A helical minibinder against the flagellar protein FliT

The starting design is a 92-residue minibinder that sets three helices against the helical surface of FliT from Gammaproteobacteria. All structures and effects on binding here come from a model, and none has been measured.

Target: MKQPSSKQQALDHLIKLEQDIQQLAQVHSLATLEHKLKIRQNALEFLFANFMTQINQDDLALLKDIQSKSQAMLQDMQNNKQDKSEQIIKYKNTGKRIRLYSDIAQQK

Starting design: SEEEEEDEAEENTIRMIDKLEKSLAGLMGLPKIFKKIIKKAKNKKKKIEILKKMVEVLSYLAEDNEEMEEFDEVAEEFEEELEELEEEEEEE

The two are predicted to dock like this:
Amino acid sequence: MKQPSSKQQALDHLIKLEQDIQQLAQVHSLATLEHKLKIRQNALEFLFANFMTQINQDDLALLKDIQSKSQAMLQDMQNNKQDKSEQIIKYKNTGKRIRLYSDIAQQK
Amino acid sequence: SEEEEEDEAEENTIRMIDKLEKSLAGLMGLPKIFKKIIKKAKNKKKKIEILKKMVEVLSYLAEDNEEMEEFDEVAEEFEEELEELEEEEEEE
């Protein structure tokens, strides 16, 4: 049977990963961030698969905090994605207006 | 054309963000993980213990968190399975 220190080691690994993830998010290193997030996901699966019945309220509060920080990162990324999509639309519309004015000028 | 190359670069960035969104799911994938764990549990007494804990965990995480609203539905499904297993144990 796995020991409580094994659960705590799994949690300590998650805490370290979260610190790294928050730092990587600040510098916008998306490829490295994705790699770390995949490792975190595997660590979460390992925790529940091996230590389900040992998880207590303090452990859940830690996990809920990690999730809240992930949702904040997700919102920031969704805002960035929306801004990029709007910039693409504005660029294309500006190009259409320039060609229209050019066509009118040539008609004179 | 540079306009087509800029659009492609922006689309690649959006694609990377979509991949990050999946990885940022974090605990949102717990129902799938929990169903895998239950499927592997063959001992009825152990399965009952695990199901009780899974309901506790899902209910706690869903509390005051609209993003995890699905967890209440999954917890109800586990509660139904738990009740069935407990009835079978009593009938033996």
């Amino acid at each position: 049977m796995k020991q409580p220190s094994s659960k705590q080691q799994a949690l300590d690994h998650l805490i370290k990963l979260e610190q790294d993830i928050q730092q990587l998010a600040q510098v916008h290193s998306l490829a490295t961030l994705e790699h770390k997030l995949k490792i975190r996901q595997n660590a979460l699966e390992f925790l529940f698969a091996n230590f389900m019945t040992q998880i207590n309220q303090d452990d859940l509060a830690l996990l809920k905090d990690i999730q809240s920080k992930s949702q904040a990162m997700l919102q920031d990324m969704q805002n960035n994605k929306q801004d990029k999509s709007e910039q693409i639309i504005k660029y294309k519309n500006t190009g259409k207006r320039i060609r229209l004015y050019s066509d009118i000028a040539q008609q004179k | 054309s540079e306009e087509e190359e800029e659009d492609e670069a922006e689309e690649n960035t959006i694609r990377m963000i979509d991949k990050l969104e999946k990885s940022l799911a974090g605990l949102m994938g717990l129902p799938k993980i929990f169903k895998k764990i239950i499927k592997k549990a063959k001992n009825k007494k152990k399965k009952i213990e695990i199901l009780k804990k899974m309901v506790e965990v899902l209910s706690y995480l869903a509390e005051d968190n609209e993003e995890m609203e699905e967890f209440d539905e999954v917890a109800e499904e586990f509660e139904e399975e738990l009740e069935e297993l407990e009835e079978e144990e009593e009938e033996e």

Binder helix 1 lays Ile17, Leu20 and Leu24 along a hydrophobic stretch around FliT Leu30, Leu37 and Met77, while its acidic residues pair with FliT Lys81, Lys84 and Lys92. Helices 2 and 3 cover FliT Phe48, Met52 and Leu60. Each mutant is built on, and compared with, the best design so far, called the incumbent.

Mutant 1. E3L/F34Y/L61R changes Glu3, which rests against FliT Tyr91, Phe34, against FliT Phe48 and Met52, and Leu61, beside FliT Lys64. The set is predicted to be strongly deleterious. No reliable bound arrangement emerges, so contacts cannot explain the result. A hydroxyl in a hydrophobic patch and an arginine beside a lysine are both plausible liabilities.

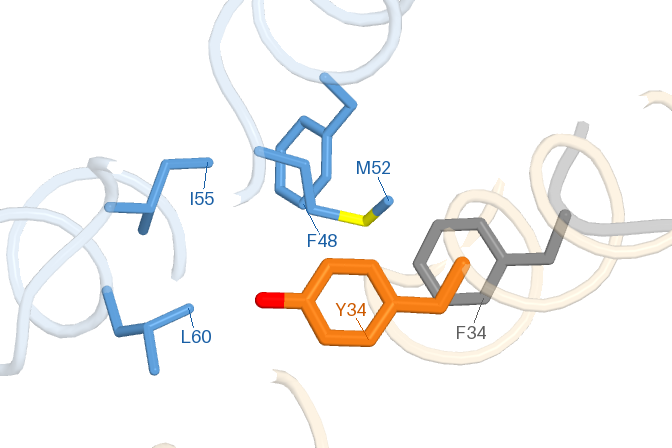
F34Y near FliT Phe48 and Met52, with the old side chain gray, the new one orange and target residues blue. Dashes in these pictures mark polar contacts in a single prediction; the text follows the consensus of the predictions, so the two can differ.

Mutant 2. F34W/Y60F/M68F alters Phe34 again, along with Tyr60, which lies on FliT Leu60 and Lys64, and Met68, on FliT Gln67. The mutant is predicted to bind more weakly. The new rings keep these partners, and Phe60 adds FliT Ala61. However, binder Ile37 leaves FliT Phe48, and binder Glu10 leaves FliT Lys84 and Ile88. The bulkier tryptophan may unsettle the fit around Phe48.

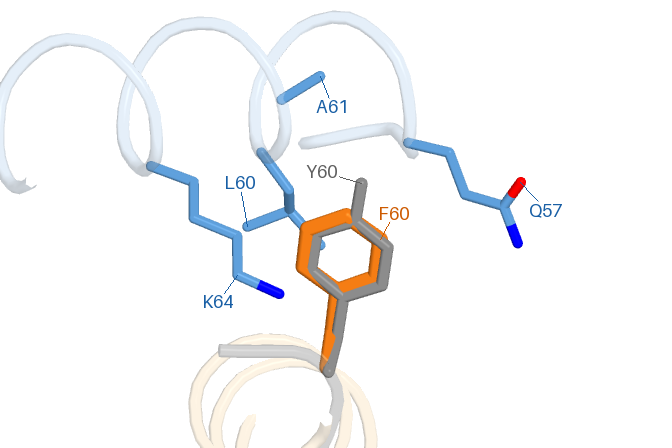
Y60F with FliT Leu60, Ala61 and Lys64.

Mutant 3. E10D/L27Q shortens Glu10, which forms a salt bridge with FliT Lys84 and touches Ile88. It also replaces loop residue Leu27, which meets FliT Leu44, Leu63 and Gln67. The pair is predicted to be beneficial and is carried forward. Asp10 keeps both partners and nestles against Lys84. Gln27 makes no lasting contact, but neighboring Met28 gains FliT Ile66 and a backbone hydrogen bond to FliT Gln41. The loop may settle better this way, though neither change is tested alone.

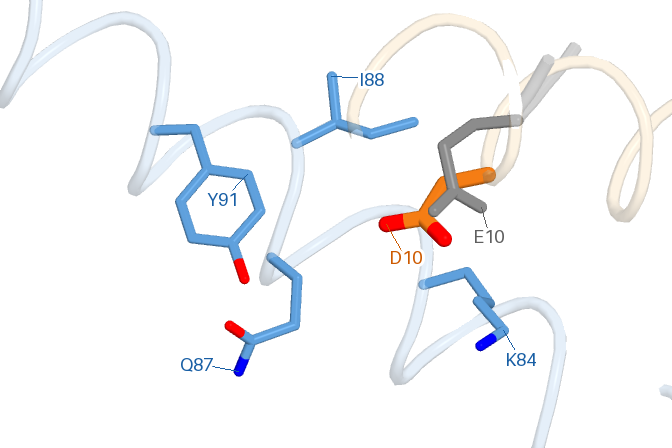
E10D with FliT Lys84 and Ile88.

Mutant 4. I17Y/L20I/G26E acts on helix 1. Ile17 touches FliT Met77, Asn80 and Lys81, Leu20 sits among FliT Leu30, Leu33, Glu34 and Met77, and Gly26 grazes FliT Gln67 and Gln71. Predicted to bind more tightly, this mutant becomes the incumbent. Tyr17 keeps the old partners and also reaches FliT Leu30, Ile20 preserves its contacts, and Glu26 stays clear of the target. A ring spanning Leu30 and Met77 plausibly buries more hydrophobic surface, but the three changes share the credit.

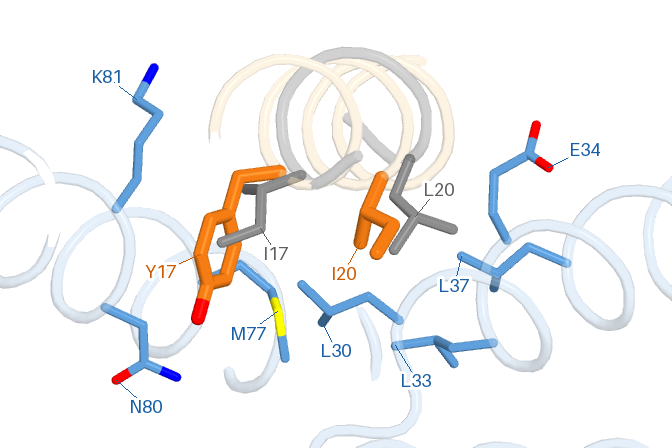
L20I and I17Y with FliT Leu30, Leu33, Met77, Asn80 and Lys81.

Mutant 5. I14V/D18S/E67M changes Ile14, which lies along FliT Lys81, Lys84 and Ile88, Asp18, paired with FliT Lys81, and Glu67, hydrogen-bonded to FliT Gln71. The predicted effect is neutral, and the incumbent stays. Val14 loses Ile88, Ser18 gives up the salt bridge, and Met67 simply leans on Gln71. These interactions seem dispensable, perhaps because exposed polar pairs compete with water.

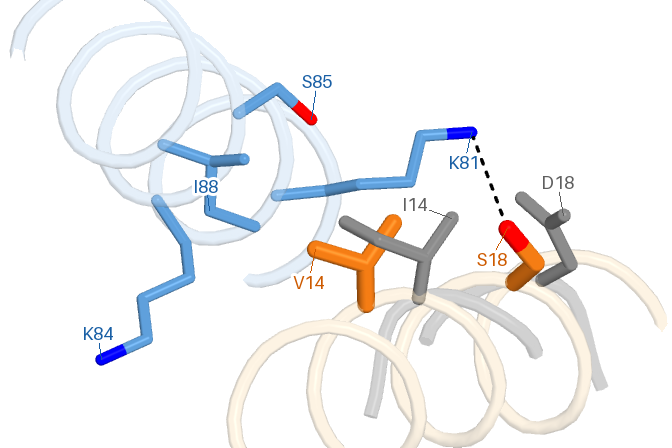
I14V and D18S with FliT Lys81, Lys84 and Ile88.

Mutant 6. E49K/A62M alters helix 3, where Glu49 touches FliT Thr53 and Ala62 skims FliT Lys64. Together they are predicted to be deleterious. Lys49 largely withdraws from Thr53, and Met62 finds no stable partner. Binder Asn65 and Glu67 also lose their hydrogen bonds to FliT Gln71, which suggests a shift in the loop after the helix.

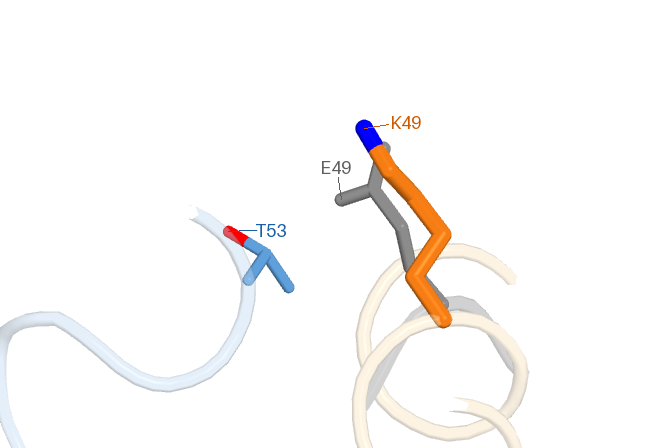
E49K beside FliT Thr53.

Mutant 7. I14V/S23R/E66K trims Ile14 again and replaces Ser23, next to FliT Leu37, and Glu66, which has no regular partner. Predicted binding is essentially unchanged. Arg23 adds FliT Lys38 and a salt bridge with FliT Glu34, Val14 retains only FliT Lys81, and Lys66 remains free. Either gains and losses cancel or these contacts matter little.

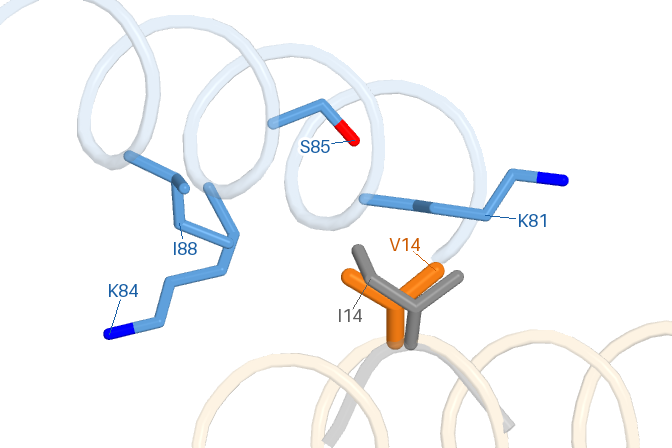
I14V with FliT Lys81, Lys84 and Ile88.

Mutant 8. D7N/E67Q removes the charges from Asp7, which only brushes FliT Lys92, and Glu67, the partner of FliT Gln71. This is predicted to be neutral. Asn7 drifts off the target, while Gln67 keeps the hydrogen bond, as an amide readily can. Neither charge appears necessary.

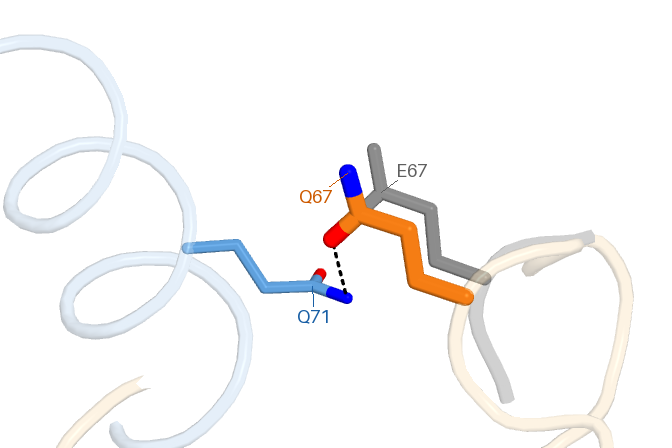
E67Q beside FliT Gln71.

Mutant 9. L30M/I37A/E67G changes binder Leu30 and Ile37, which both touch FliT Phe48, with Ile37 also on Ala49. It also removes the Glu67 side chain from beside FliT Gln71. The mutant is predicted to bind far more weakly. Met30 and Ala37 keep their partners, but Gly67 loses contact. Binder Gln27 moves onto FliT Arg40 and Gln41, while binder Met28 loses FliT Gln41, Leu44 and Ile66. Alanine probably covers the Phe48 patch poorly, and glycine may loosen its loop.

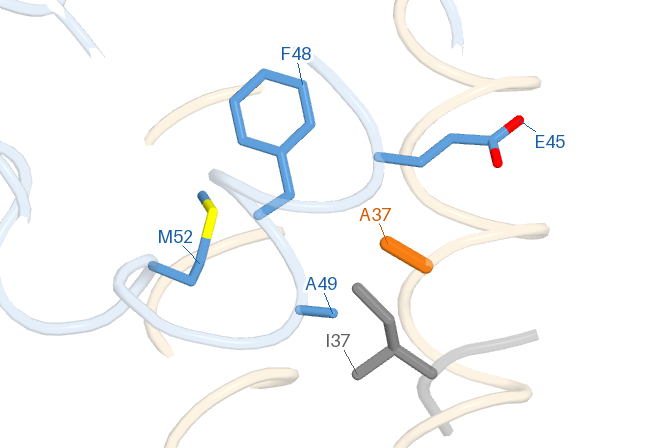
I37A with FliT Phe48 and Ala49.

Mutant 10. Y17Q/L24F replaces Tyr17, which stretches from FliT Leu30 to Lys81, and Leu24, seated among FliT Leu37, Ser70, Met73 and Leu74. The combination is predicted to be deleterious. Phe24 additionally reaches FliT Ile21, Leu33 and Met77, but Gln17 holds only Leu30, and binder Asp10 and Thr13 leave FliT Lys84. The lost tyrosine, a crowding phenylalanine or both may displace helix 1.

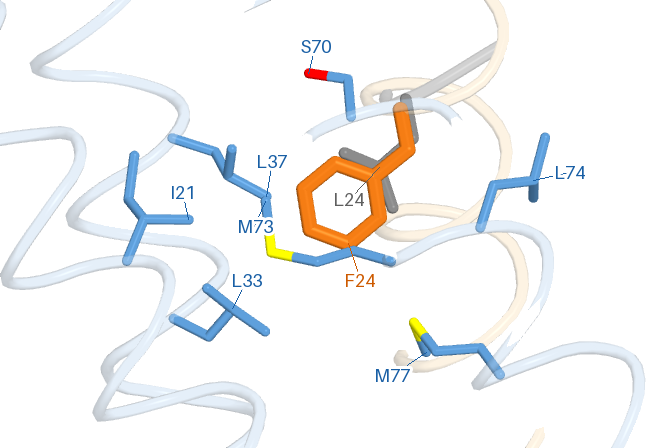
L24F among FliT Ile21, Leu33, Leu37, Met73 and Leu74.

Mutant 11. I14F/Y17Q pairs the same tyrosine replacement with a ring in place of Ile14, which contacts FliT Lys81, Lys84 and Ile88. Again, weaker binding is predicted. Phe14 scarcely reaches Lys81, Gln17 touches FliT Leu30 and Met77 but not Asn80 or Lys81, and binder Asp10 loses its salt bridge. The recurring pattern suggests that Tyr17 helps seat this end of the helix.

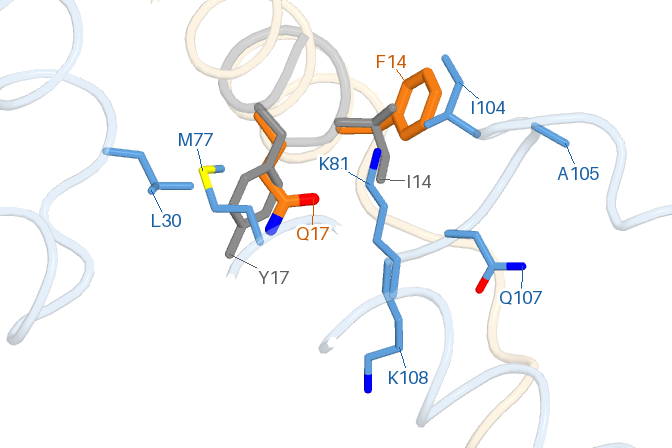
Y17Q and I14F with FliT Leu30, Met77 and Lys81, the old binder laid onto the new pose.

Mutant 12. I20W/K53F replaces Ile20, lodged among FliT Leu30, Leu33, Glu34 and Met77, and Lys53, which lies on FliT Met52 and Thr53 and hydrogen-bonds to the FliT Ile55 backbone. The predicted effect is severely deleterious. Trp20 trades Leu33 and Glu34 for FliT His28, suggesting that it is too large for the site. Phe53 touches FliT Phe48, Met52 and Ile55, but its ring cannot supply the hydrogen bond.

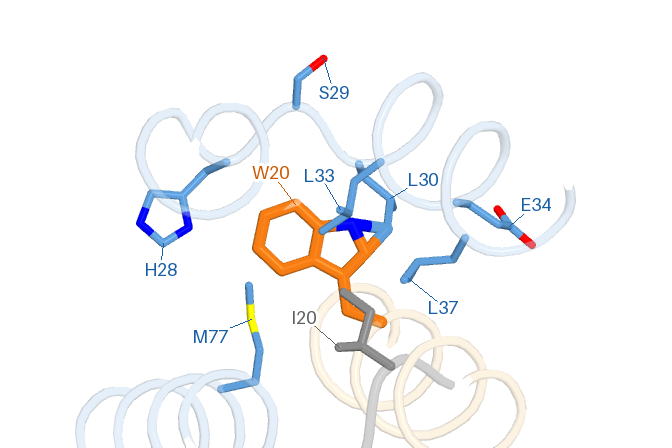
I20W with FliT His28, Leu30, Leu33 and Met77.

Mutant 13. Y17W/L24S enlarges Tyr17, which covers FliT Leu30, Met77, Asn80 and Lys81, and shrinks Leu24, between FliT Leu37 and Leu74. The mutant is predicted to bind more weakly. Trp17 gains FliT Lys84 but loses Met77, and Ser24 makes only glancing contact with Leu74. A small polar side chain probably leaves this hydrophobic pocket unfilled, so the result says little about tryptophan alone.

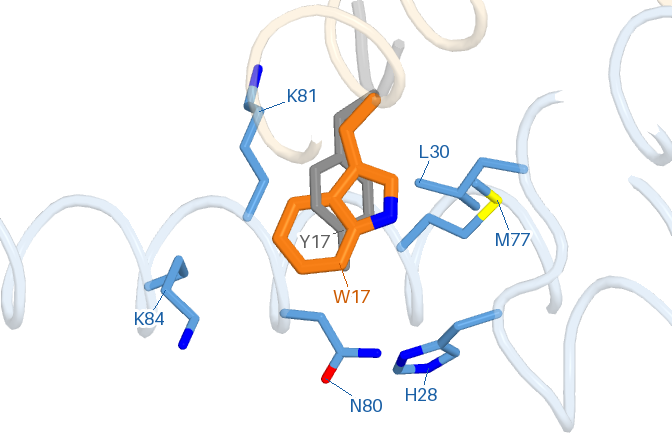
Y17W with FliT Leu30, Met77, Lys81 and Lys84.

Mutant 14. Y17E/E21K/F34M removes the rings of Tyr17, by FliT Leu30 and Met77, and Phe34, by FliT Phe48 and Met52. It also reverses the charge of Glu21, which touches FliT Leu74 and Gln78 and pairs with Lys81. Much weaker binding is predicted. Glu17 keeps only Met77, Met34 keeps only Met52, and Lys21 lies on Leu74 and Met77 with no salt bridge. Lost hydrophobic cover and a positive charge near Lys81 may both contribute.

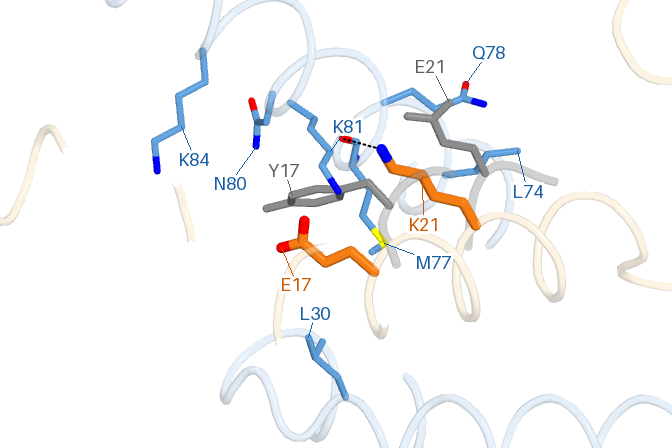
E21K and Y17E with FliT Leu30, Leu74, Met77 and Lys81.

Mutant 15. E3I/D18E changes Glu3 and Asp18, which form salt bridges with FliT Arg99 and Lys81, respectively. The outcome is predicted to be neutral. Both bridges disappear, and the new side chains only graze their partners. As in mutant 5, such pairs appear to contribute little.

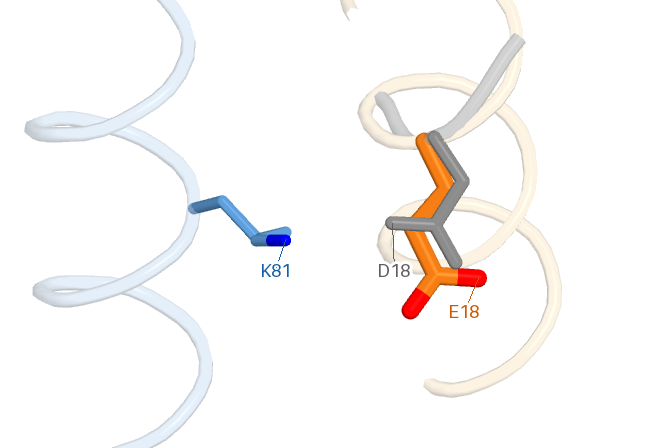
D18E beside FliT Lys81.

Mutant 16. I14F/E21Q/L24V alters Ile14 and Glu21, which both meet FliT Lys81, and Leu24, in the pocket lined by FliT Leu37 and Met73. The set is predicted to be deleterious. Phe14 keeps its partners and adds FliT Ser85, and Gln21 hydrogen-bonds to FliT Gln78 and Lys81 instead of forming a salt bridge. Val24 no longer reaches Met73, and binder Met28 loses its bond to FliT Gln41. An underfilled pocket or the lost charge could be responsible.

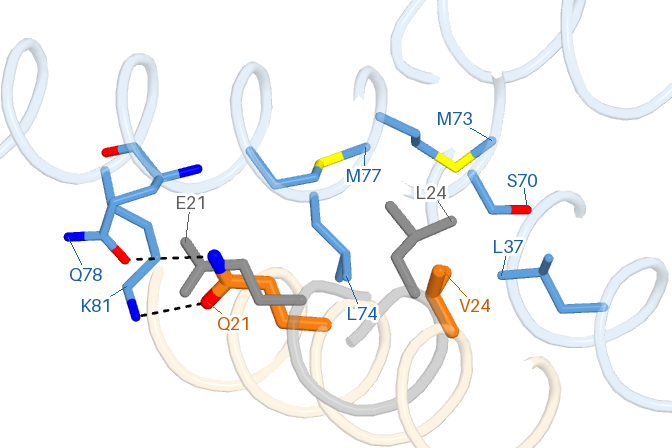
L24V and E21Q with FliT Leu37, Met73, Gln78 and Lys81.

Mutant 17. K53E/E63D reverses the charge of Lys53, hydrogen-bonded to the FliT Ile55 backbone, and shortens Glu63, which has a backbone hydrogen bond with FliT Lys64. The pair is predicted to bind more weakly. Asp63 keeps its bond, while Glu53 stays on FliT Met52 and Thr53 but loses the link to Ile55. Binder Leu61 also leaves FliT Gln67. Like phenylalanine, glutamate cannot donate a hydrogen bond to a backbone carbonyl, which may explain the loss.

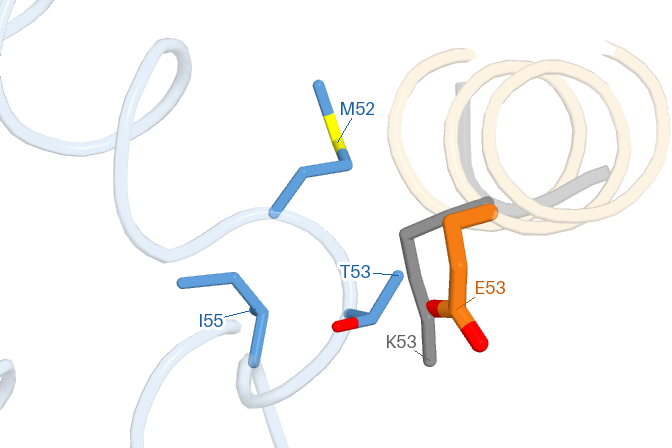
K53E with FliT Met52, Thr53 and Ile55.

The best design overall is mutant 4, which carries E10D/I17Y/L20I/G26E/L27Q. It is predicted to bind more tightly than the start, with a confidently modelled interface.

Final design: SEEEEEDEADENTIRMYDKIEKSLAEQMGLPKIFKKIIKKAKNKKKKIEILKKMVEVLSYLAEDNEEMEEFDEVAEEFEEELEELEEEEEEE

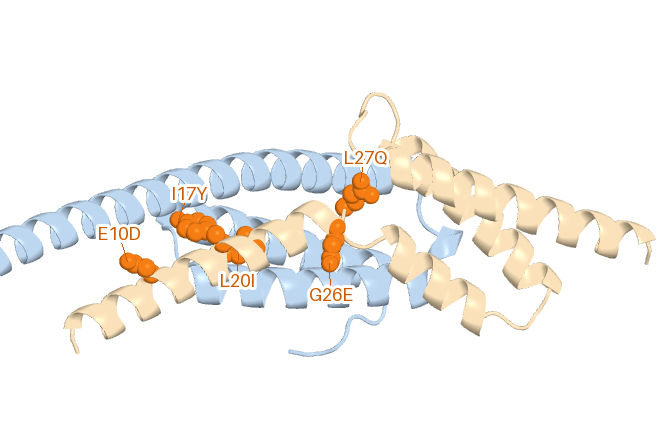
The final complex, with FliT pale blue, the binder pale orange and the side chains that differ from the start as orange spheres.

The predictions favor well-fitted hydrophobic side chains on two FliT patches, although changes always come in groups and individual preferences are inferred. The patch around FliT Leu30, Leu37, Met73 and Met77 suits binder Tyr17, a medium aliphatic residue at 20 and Leu24. The patch around FliT Phe48 and Met52 suits binder Leu30, Phe34 and Ile37. Between them, binder Met28 contacts FliT Gln41, Leu44 and Ile66, with a polar neighbor at 27. Binder Val57, Tyr60 and Leu61 extend the interface toward FliT Leu60 and Lys64.

The favored polar contacts are binder Asp10 with FliT Lys84, Glu21 with FliT Lys81, and Lys53 with the FliT Ile55 backbone. Binder positions 3, 7, 18, 23 and 66 appear tolerant, as do valine at 14 and methionine or glutamine at 67. The predictions argue against glutamine or glutamate at 17, tryptophan at 20, resizing the side chains at 24, 34 or 37, a positive charge at 21, and losing the hydrogen-bond donor at 53.